Biochemist: The target is a nucleic acid-binding protein from Vigna: MEPWQGLDVEEQDLESFVKRGNSSRTLIPGPAGNVQAAMINQDSEQPESTQKFALDIASATYERDFKSNPWLWAEQFIKFHGLLKEGKIANATQLGSCKCTTILPFVACIVKQCKPNGLGDMQIYIKDTSATVWASVHRKVLLNPEFGQDLTVGAVLLLHTVAAFSPRPRLCYVNITVRNIVKIFKADIC

The starting design is a 65-residue minibinder: MSSEEMERLVSRAIAEIRRAFEAEGRNIGDVSDVELLEAIGPYVEPLSEPEILDFIMRFMSRVLN

The predicted pose of the binder on its target:
Amino acid sequence: MEPWQGLDVEEQDLESFVKRGNSSRTLIPGPAGNVQAAMINQDSEQPESTQKFALDIASATYERDFKSNPWLWAEQFIKFHGLLKEGKIANATQLGSCKCTTILPFVACIVKQCKPNGLGDMQIYIKDTSATVWASVHRKVLLNPEFGQDLTVGAVLLLHTVAAFSPRPRLCYVNITVRNIVKIFKADIC
Amino acid sequence: MSSEEMERLVSRAIAEIRRAFEAEGRNIGDVSDVELLEAIGPYVEPLSEPEILDFIMRFMSRVLN
């Protein structure tokens, strides 16, 4: 049983640790560096200290994603405009609640990966506190002067009435068009 | 599958789905995103997860304005 099963731990953080642990002792600043330092200093083979290590990784991941500047700006935007019940981002539609093909009323999510397809469209991996899912982004979003340049890794999207497709149990894909976008908060927003 | 095979599958799906909606008296351009996504279900059933995403992106790009 992997000690990180059921925790919000990203494969890239684990891969970075394994690669650095095999070849380097260079410390990395920030949440990923905290993971590296913990793994380098781990002497115990006991399952409980492995579980503590996995919890530390999940905490660092959560802070990176949901305490980032663009996420905090998204929270303020929602509060200021009264966009959800009590102005709280926690009342957004959860990506993990997608069980069938439907409309998701309001989604707040962070972009984790962007994969341009060479045909003018883009695939993105979007994450909220409940799940991470793949999404298709229509080419007109990318061509749109208001949104196109801001759609990058680390950006936060506020989406309304966005279509979700669930072709199999436990699979959910999102399709994003220009009219679905309420706001994009750039990854590097201060 | 190859990019060419994917394009042929998408083109066939568009043609067949457009024809099905026209038989109901509807123009595919006026069909909601959710209805379009439901209509592609049979076409994506045999596909792998990365292929499903590729299909959706190609299909919706060509059908939506």

Where do they meet?

Structural biologist: Binder helices 2 and 3 lie across target strands bearing Q123, W134, S136, F165, Y173 and N175, and reach neighbouring loops at T101 and R168. Every residue we discuss above 100 is the target's; the rest are the binder's. The structures and all effects on binding come from computation, not measurement.

Biochemist: What does I56F do?

Structural biologist: It ranks far higher than the start and becomes the best design so far. On helix 3, isoleucine rests against F165 and Y173. Phenylalanine keeps both and extends to V174 and N175, suggesting that a broad, flat ring fills this aromatic patch more completely.

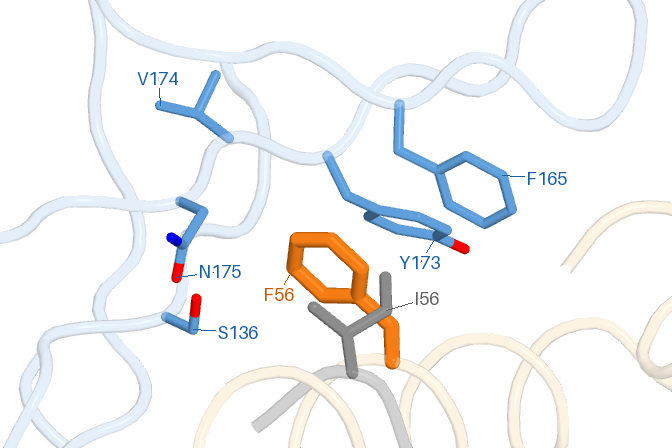
I56F beside target S136, F165, Y173, V174 and N175, with the old side chain gray, the new one orange and target residues blue. These views use one predicted model apiece and draw its polar contacts as dashes; the text follows the consensus of the predictions, so the two can differ.

Biochemist: And adding I52K/L53M/F56L/M60Q?

Structural biologist: That mutant ranks far lower and is dropped. I52, L53 and F56 all lean on Y173, and M60 on N175. The mutant cannot be placed reliably, so its contacts are unknown. Removing the ring while adding charge and polarity may spoil this hydrophobic face.

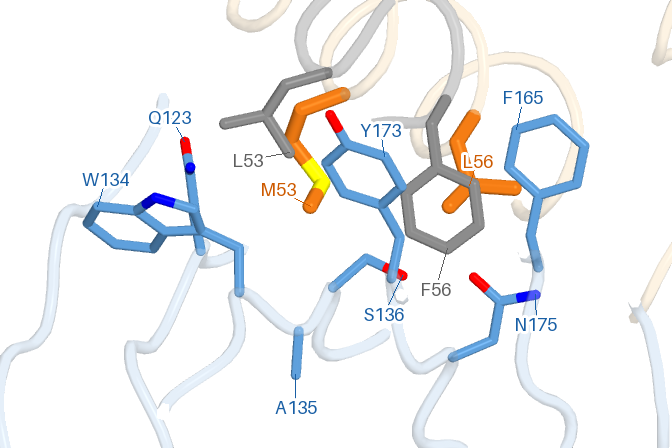
L53M and F56L near target Q123, W134, F165 and Y173.

Biochemist: What about L37I/I40L/L47R/L53V?

Structural biologist: These are expected to reduce affinity sharply. Position 37 shifts from T101 toward A163 and A164, while 40 keeps F165 and 47 keeps its backbone hydrogen bond to R168. The shorter V53 retains Y173 but loses Q123 and W134, a plausible cost, though not isolated here.

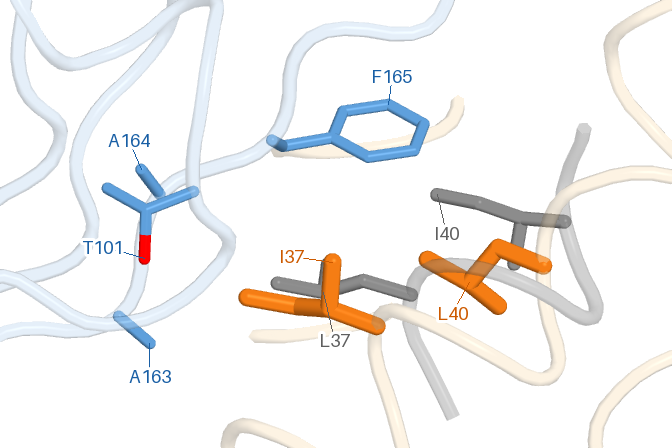
L37I and I40L with target T101, A163, A164 and F165.

Biochemist: How does L37M/G41R/L53F/N65D fare?

Structural biologist: It ranks higher, so all four join F56 in the best design so far. On helix 2, M37 adds A163 and A164 to leucine's contacts. Where glycine had no stable partner, R41 hydrogen-bonds to T101 and the backbone of S166 and P167. F53 spreads onto A135 and S136, and the terminal D65 forms a salt bridge with R139. This comparison cannot apportion the gain.

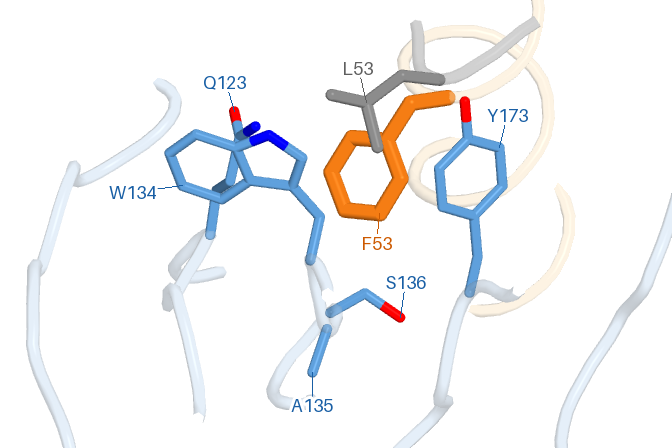
L53F against target Q123, W134, A135, S136 and Y173.

Biochemist: What happens with M57F?

Structural biologist: It ranks lower, so methionine stays. On helix 3, M57 lies among N117, D121, Q123 and S136. The ring keeps these and adds M122, but F53 loses S136, R58 leaves L119, and S61 loses its backbone hydrogen bond to H138. A flexible chain probably fits this polar surround with less disturbance.

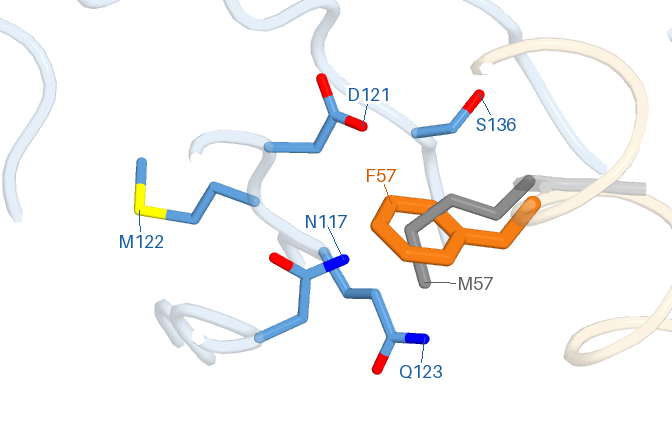
M57F among target N117, D121, M122, Q123 and S136.

Biochemist: And M37Y/R41V/F53L/F56M?

Structural biologist: This ranks far below the best design so far. Y37 keeps methionine's partners, while V41 trades hydrogen bonds for contact with F165. L53 gives up Q123, A135 and S136, and M56 gives up V174 and N175. Thinner coverage of the strands without the two rings is a likely explanation.

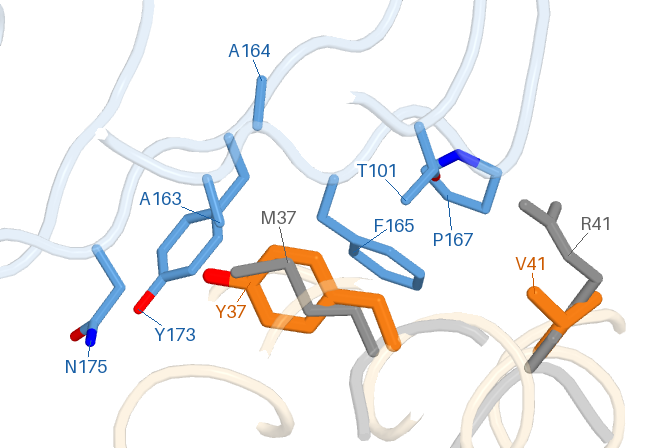
M37Y and R41V near target T101, A163, F165 and P167.

Biochemist: What does F53S do alone?

Structural biologist: It is expected to reduce affinity. Serine hydrogen-bonds to Q123 and still touches Y173, but cannot reach W134, A135 or S136. The polar bond apparently fails to repay the surface the ring buried, so F53 stays.

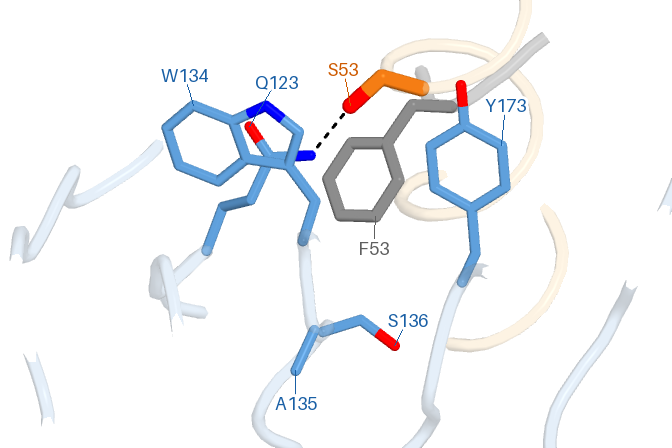
F53S beside target Q123, W134, A135, S136 and Y173.

Biochemist: How about P46Q/F56Y/M60R/D65N?

Structural biologist: The mutant ranks much lower. Loop position 46 only grazes R168 either way. Y56 hydrogen-bonds to S136 but leaves V174 and N175, R60 replaces methionine's packing with hydrogen bonds to S136 and N175, and N65 forfeits the R139 salt bridge. Polar groups must shed water to enter an interface, and the new bonds may not cover that cost.

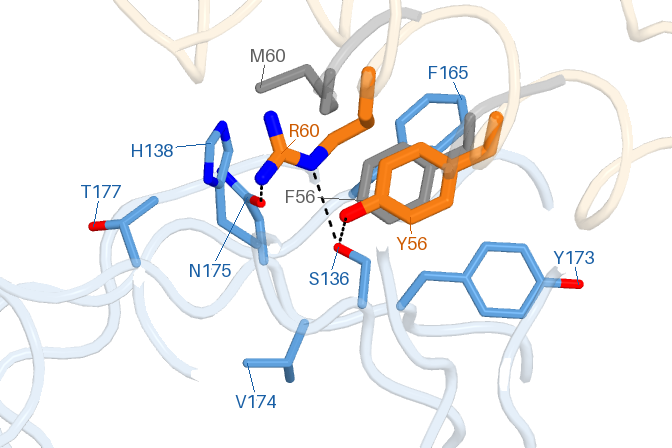
F56Y and M60R with target S136, F165, Y173 and N175.

Biochemist: What is the effect of I40P?

Structural biologist: It is expected to reduce affinity greatly. I40 sits against F165, whereas proline has no lasting target contact. V44 also leaves F165, and R41 loses its bond to T101. Proline lacks the amide hydrogen a helix needs, so it probably distorts helix 2 as well.

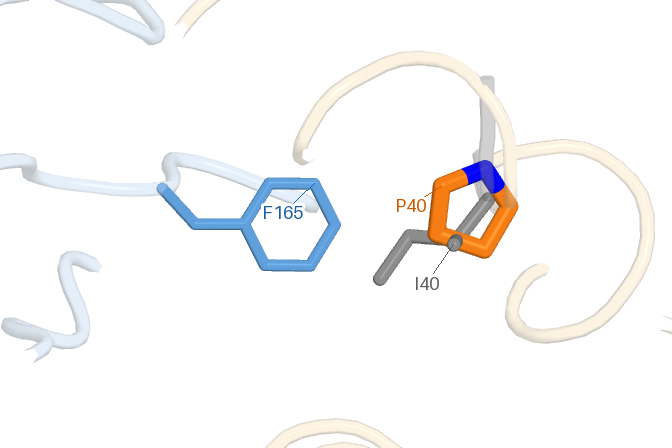
I40P next to target F165.

Biochemist: And E38N?

Structural biologist: It ranks about the same, and E38 is retained. This helix 2 glutamate touches and hydrogen-bonds to T101, while asparagine hardly reaches it. That interaction therefore seems dispensable.

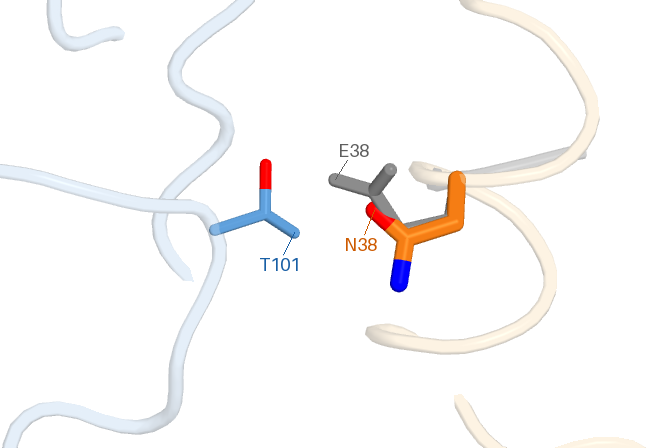
E38N next to target T101.

Biochemist: What about F56Y by itself?

Structural biologist: That substitution ranks far lower. Tyrosine keeps F165, Y173, V174 and N175 and even hydrogen-bonds to the N175 backbone, so the contacts don't explain the drop. My inference is that the hydroxyl is costly to bury or crowds a site suited to a plain ring.

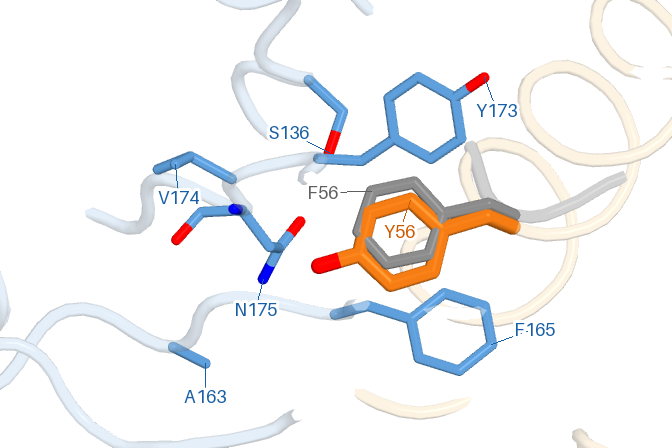
F56Y among target S136, F165, Y173, V174 and N175.

Biochemist: How does E7K/E38D/V44M/E45H compare?

Structural biologist: It ranks much lower. K7, on helix 1, loses a glancing contact with L119, and D38 scarcely meets T101. M44 keeps F165, and both it and H45 make backbone hydrogen bonds to R168, while R41 loses its bond to P167. These modest changes leave the drop largely unexplained, although removing negative charge near R168 might contribute.

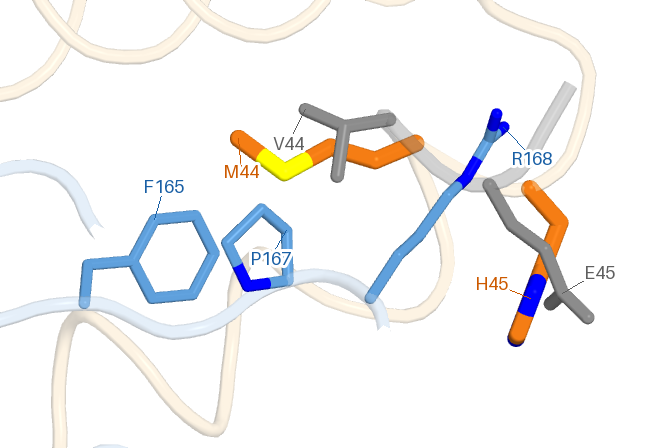
V44M and E45H beside target F165, P167 and R168.

Biochemist: What does R41V do on its own?

Structural biologist: The ranking is essentially unchanged, and R41 stays. Valine gives up the bonds to T101, S166 and P167 and settles against F165. Hydrophobic contact may compensate, or those bonds may be worth little. Either way, R41V alone is unlikely to explain the fall of M37Y/R41V/F53L/F56M.

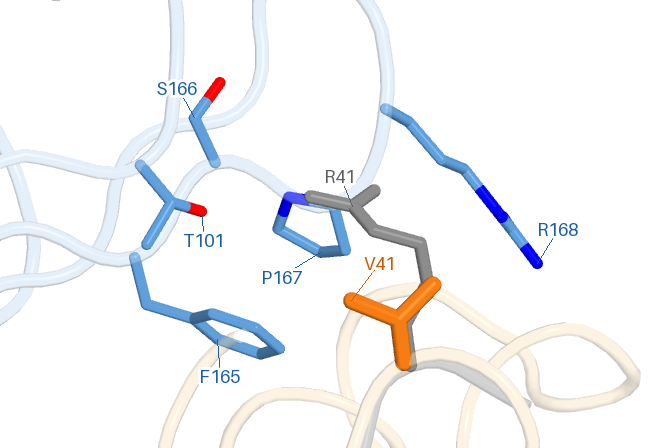
R41V with target T101, F165, S166 and P167.

Biochemist: And R41W?

Structural biologist: Tryptophan ranks lower. It lies on P167 and bonds to its backbone, but loses arginine's bonds to T101 and S136, while V34 and E38 both come away from T101. Since valine is tolerated despite similar losses, the rigid bulk may be the problem, or the lack of valine's contact with F165.

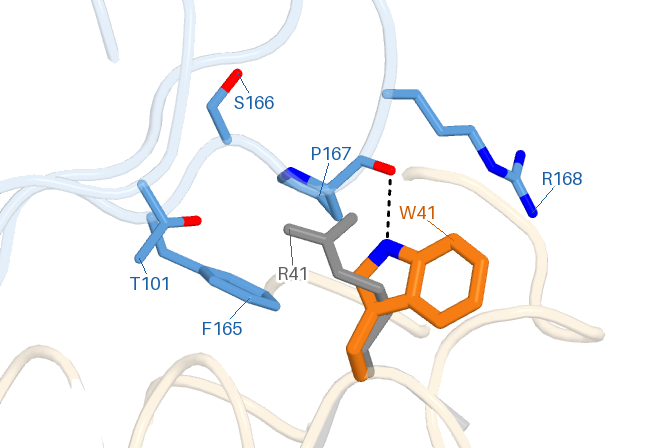
R41W with target T101, F165, S166 and P167.

Biochemist: What happens with D33N/M37A/E38R/R41V?

Structural biologist: It ranks roughly level with the best design so far and isn't adopted. N33 loses the R179 salt bridge, and A37 keeps only F165. R38 hydrogen-bonds to the T101 backbone, and V41 swaps its predecessor's bonds for packing against F165 and P167. This stretch of helix 2 looks permissive, although gains could be masking losses.

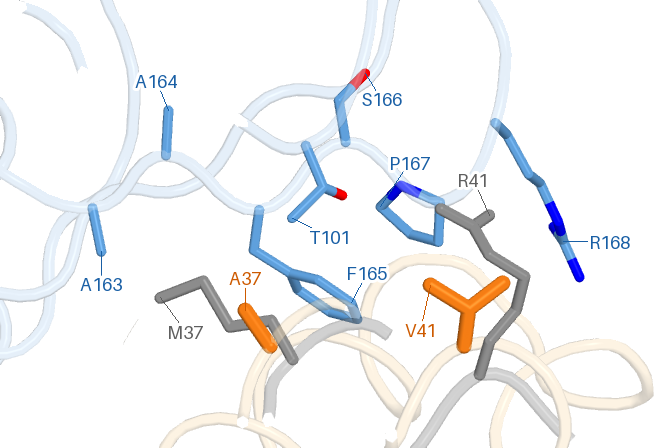
R41V and M37A near target T101, A163, F165 and P167.

Biochemist: And R41A/E49D/F53L/F56I?

Structural biologist: Together they are expected to reduce affinity steeply. A41 exchanges hydrogen bonds for contact with F165, and D49 leaves L171 for a salt bridge with R168. L53 retreats to W134 and Y173, and I56 to F165 and Y173. The new charge pair apparently cannot offset the losses, which again include both rings.

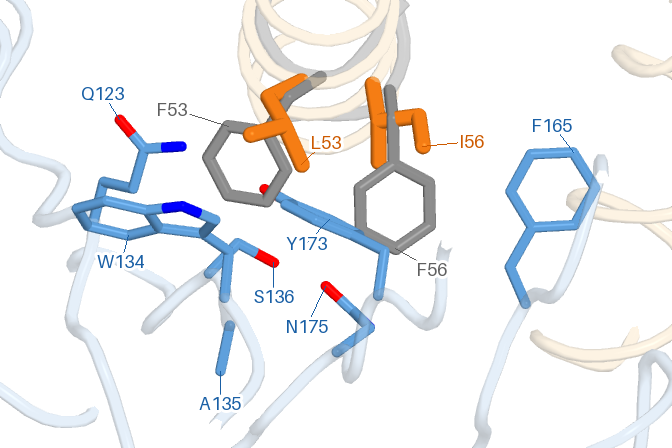
F53L and F56I against target Q123, W134, F165, Y173 and N175.

Biochemist: Which design is best overall?

Structural biologist: The one carrying L37M/G41R/L53F/I56F/N65D, which ranks far higher than the start and has a confidently predicted interface: MSSEEMERLVSRAIAEIRRAFEAEGRNIGDVSDVELMEAIRPYVEPLSEPEIFDFFMRFMSRVLD

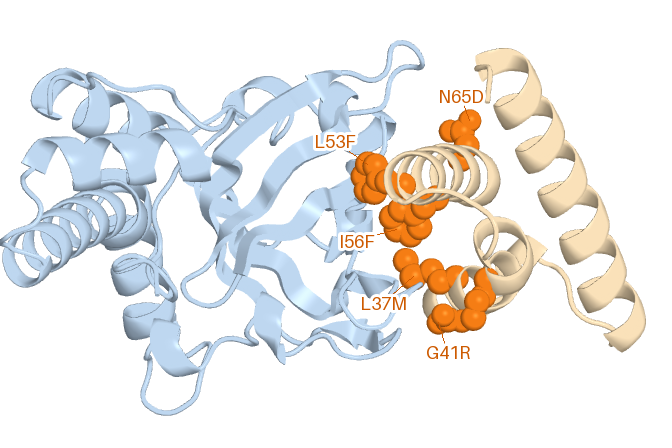
The final complex, with the target pale blue, the binder pale orange and side chains that differ from the start as orange spheres.

Biochemist: So what does this target want from a binder?

Structural biologist: The predictions favor two phenylalanines on helix 3. F56, covering F165 and Y173 through N175, has the strongest support, since isoleucine and tyrosine both rank far lower. F53, covering Q123, W134 through S136 and Y173, outranks serine. Around them, the models favor flexible methionine at 57 and a hydrophobic, helix-compatible residue such as isoleucine at 40. An acidic residue at 65 can pair with R139, though its separate value is untested.

The side-chain hydrogen bonds at 38 and 41 appear negotiable, with arginine or valine acceptable at 41. The predictions argue against proline at 40, tryptophan at 41, phenylalanine at 57, and exchanging the plain rings at 53 and 56 for polar side chains, even when those offer a new hydrogen bond.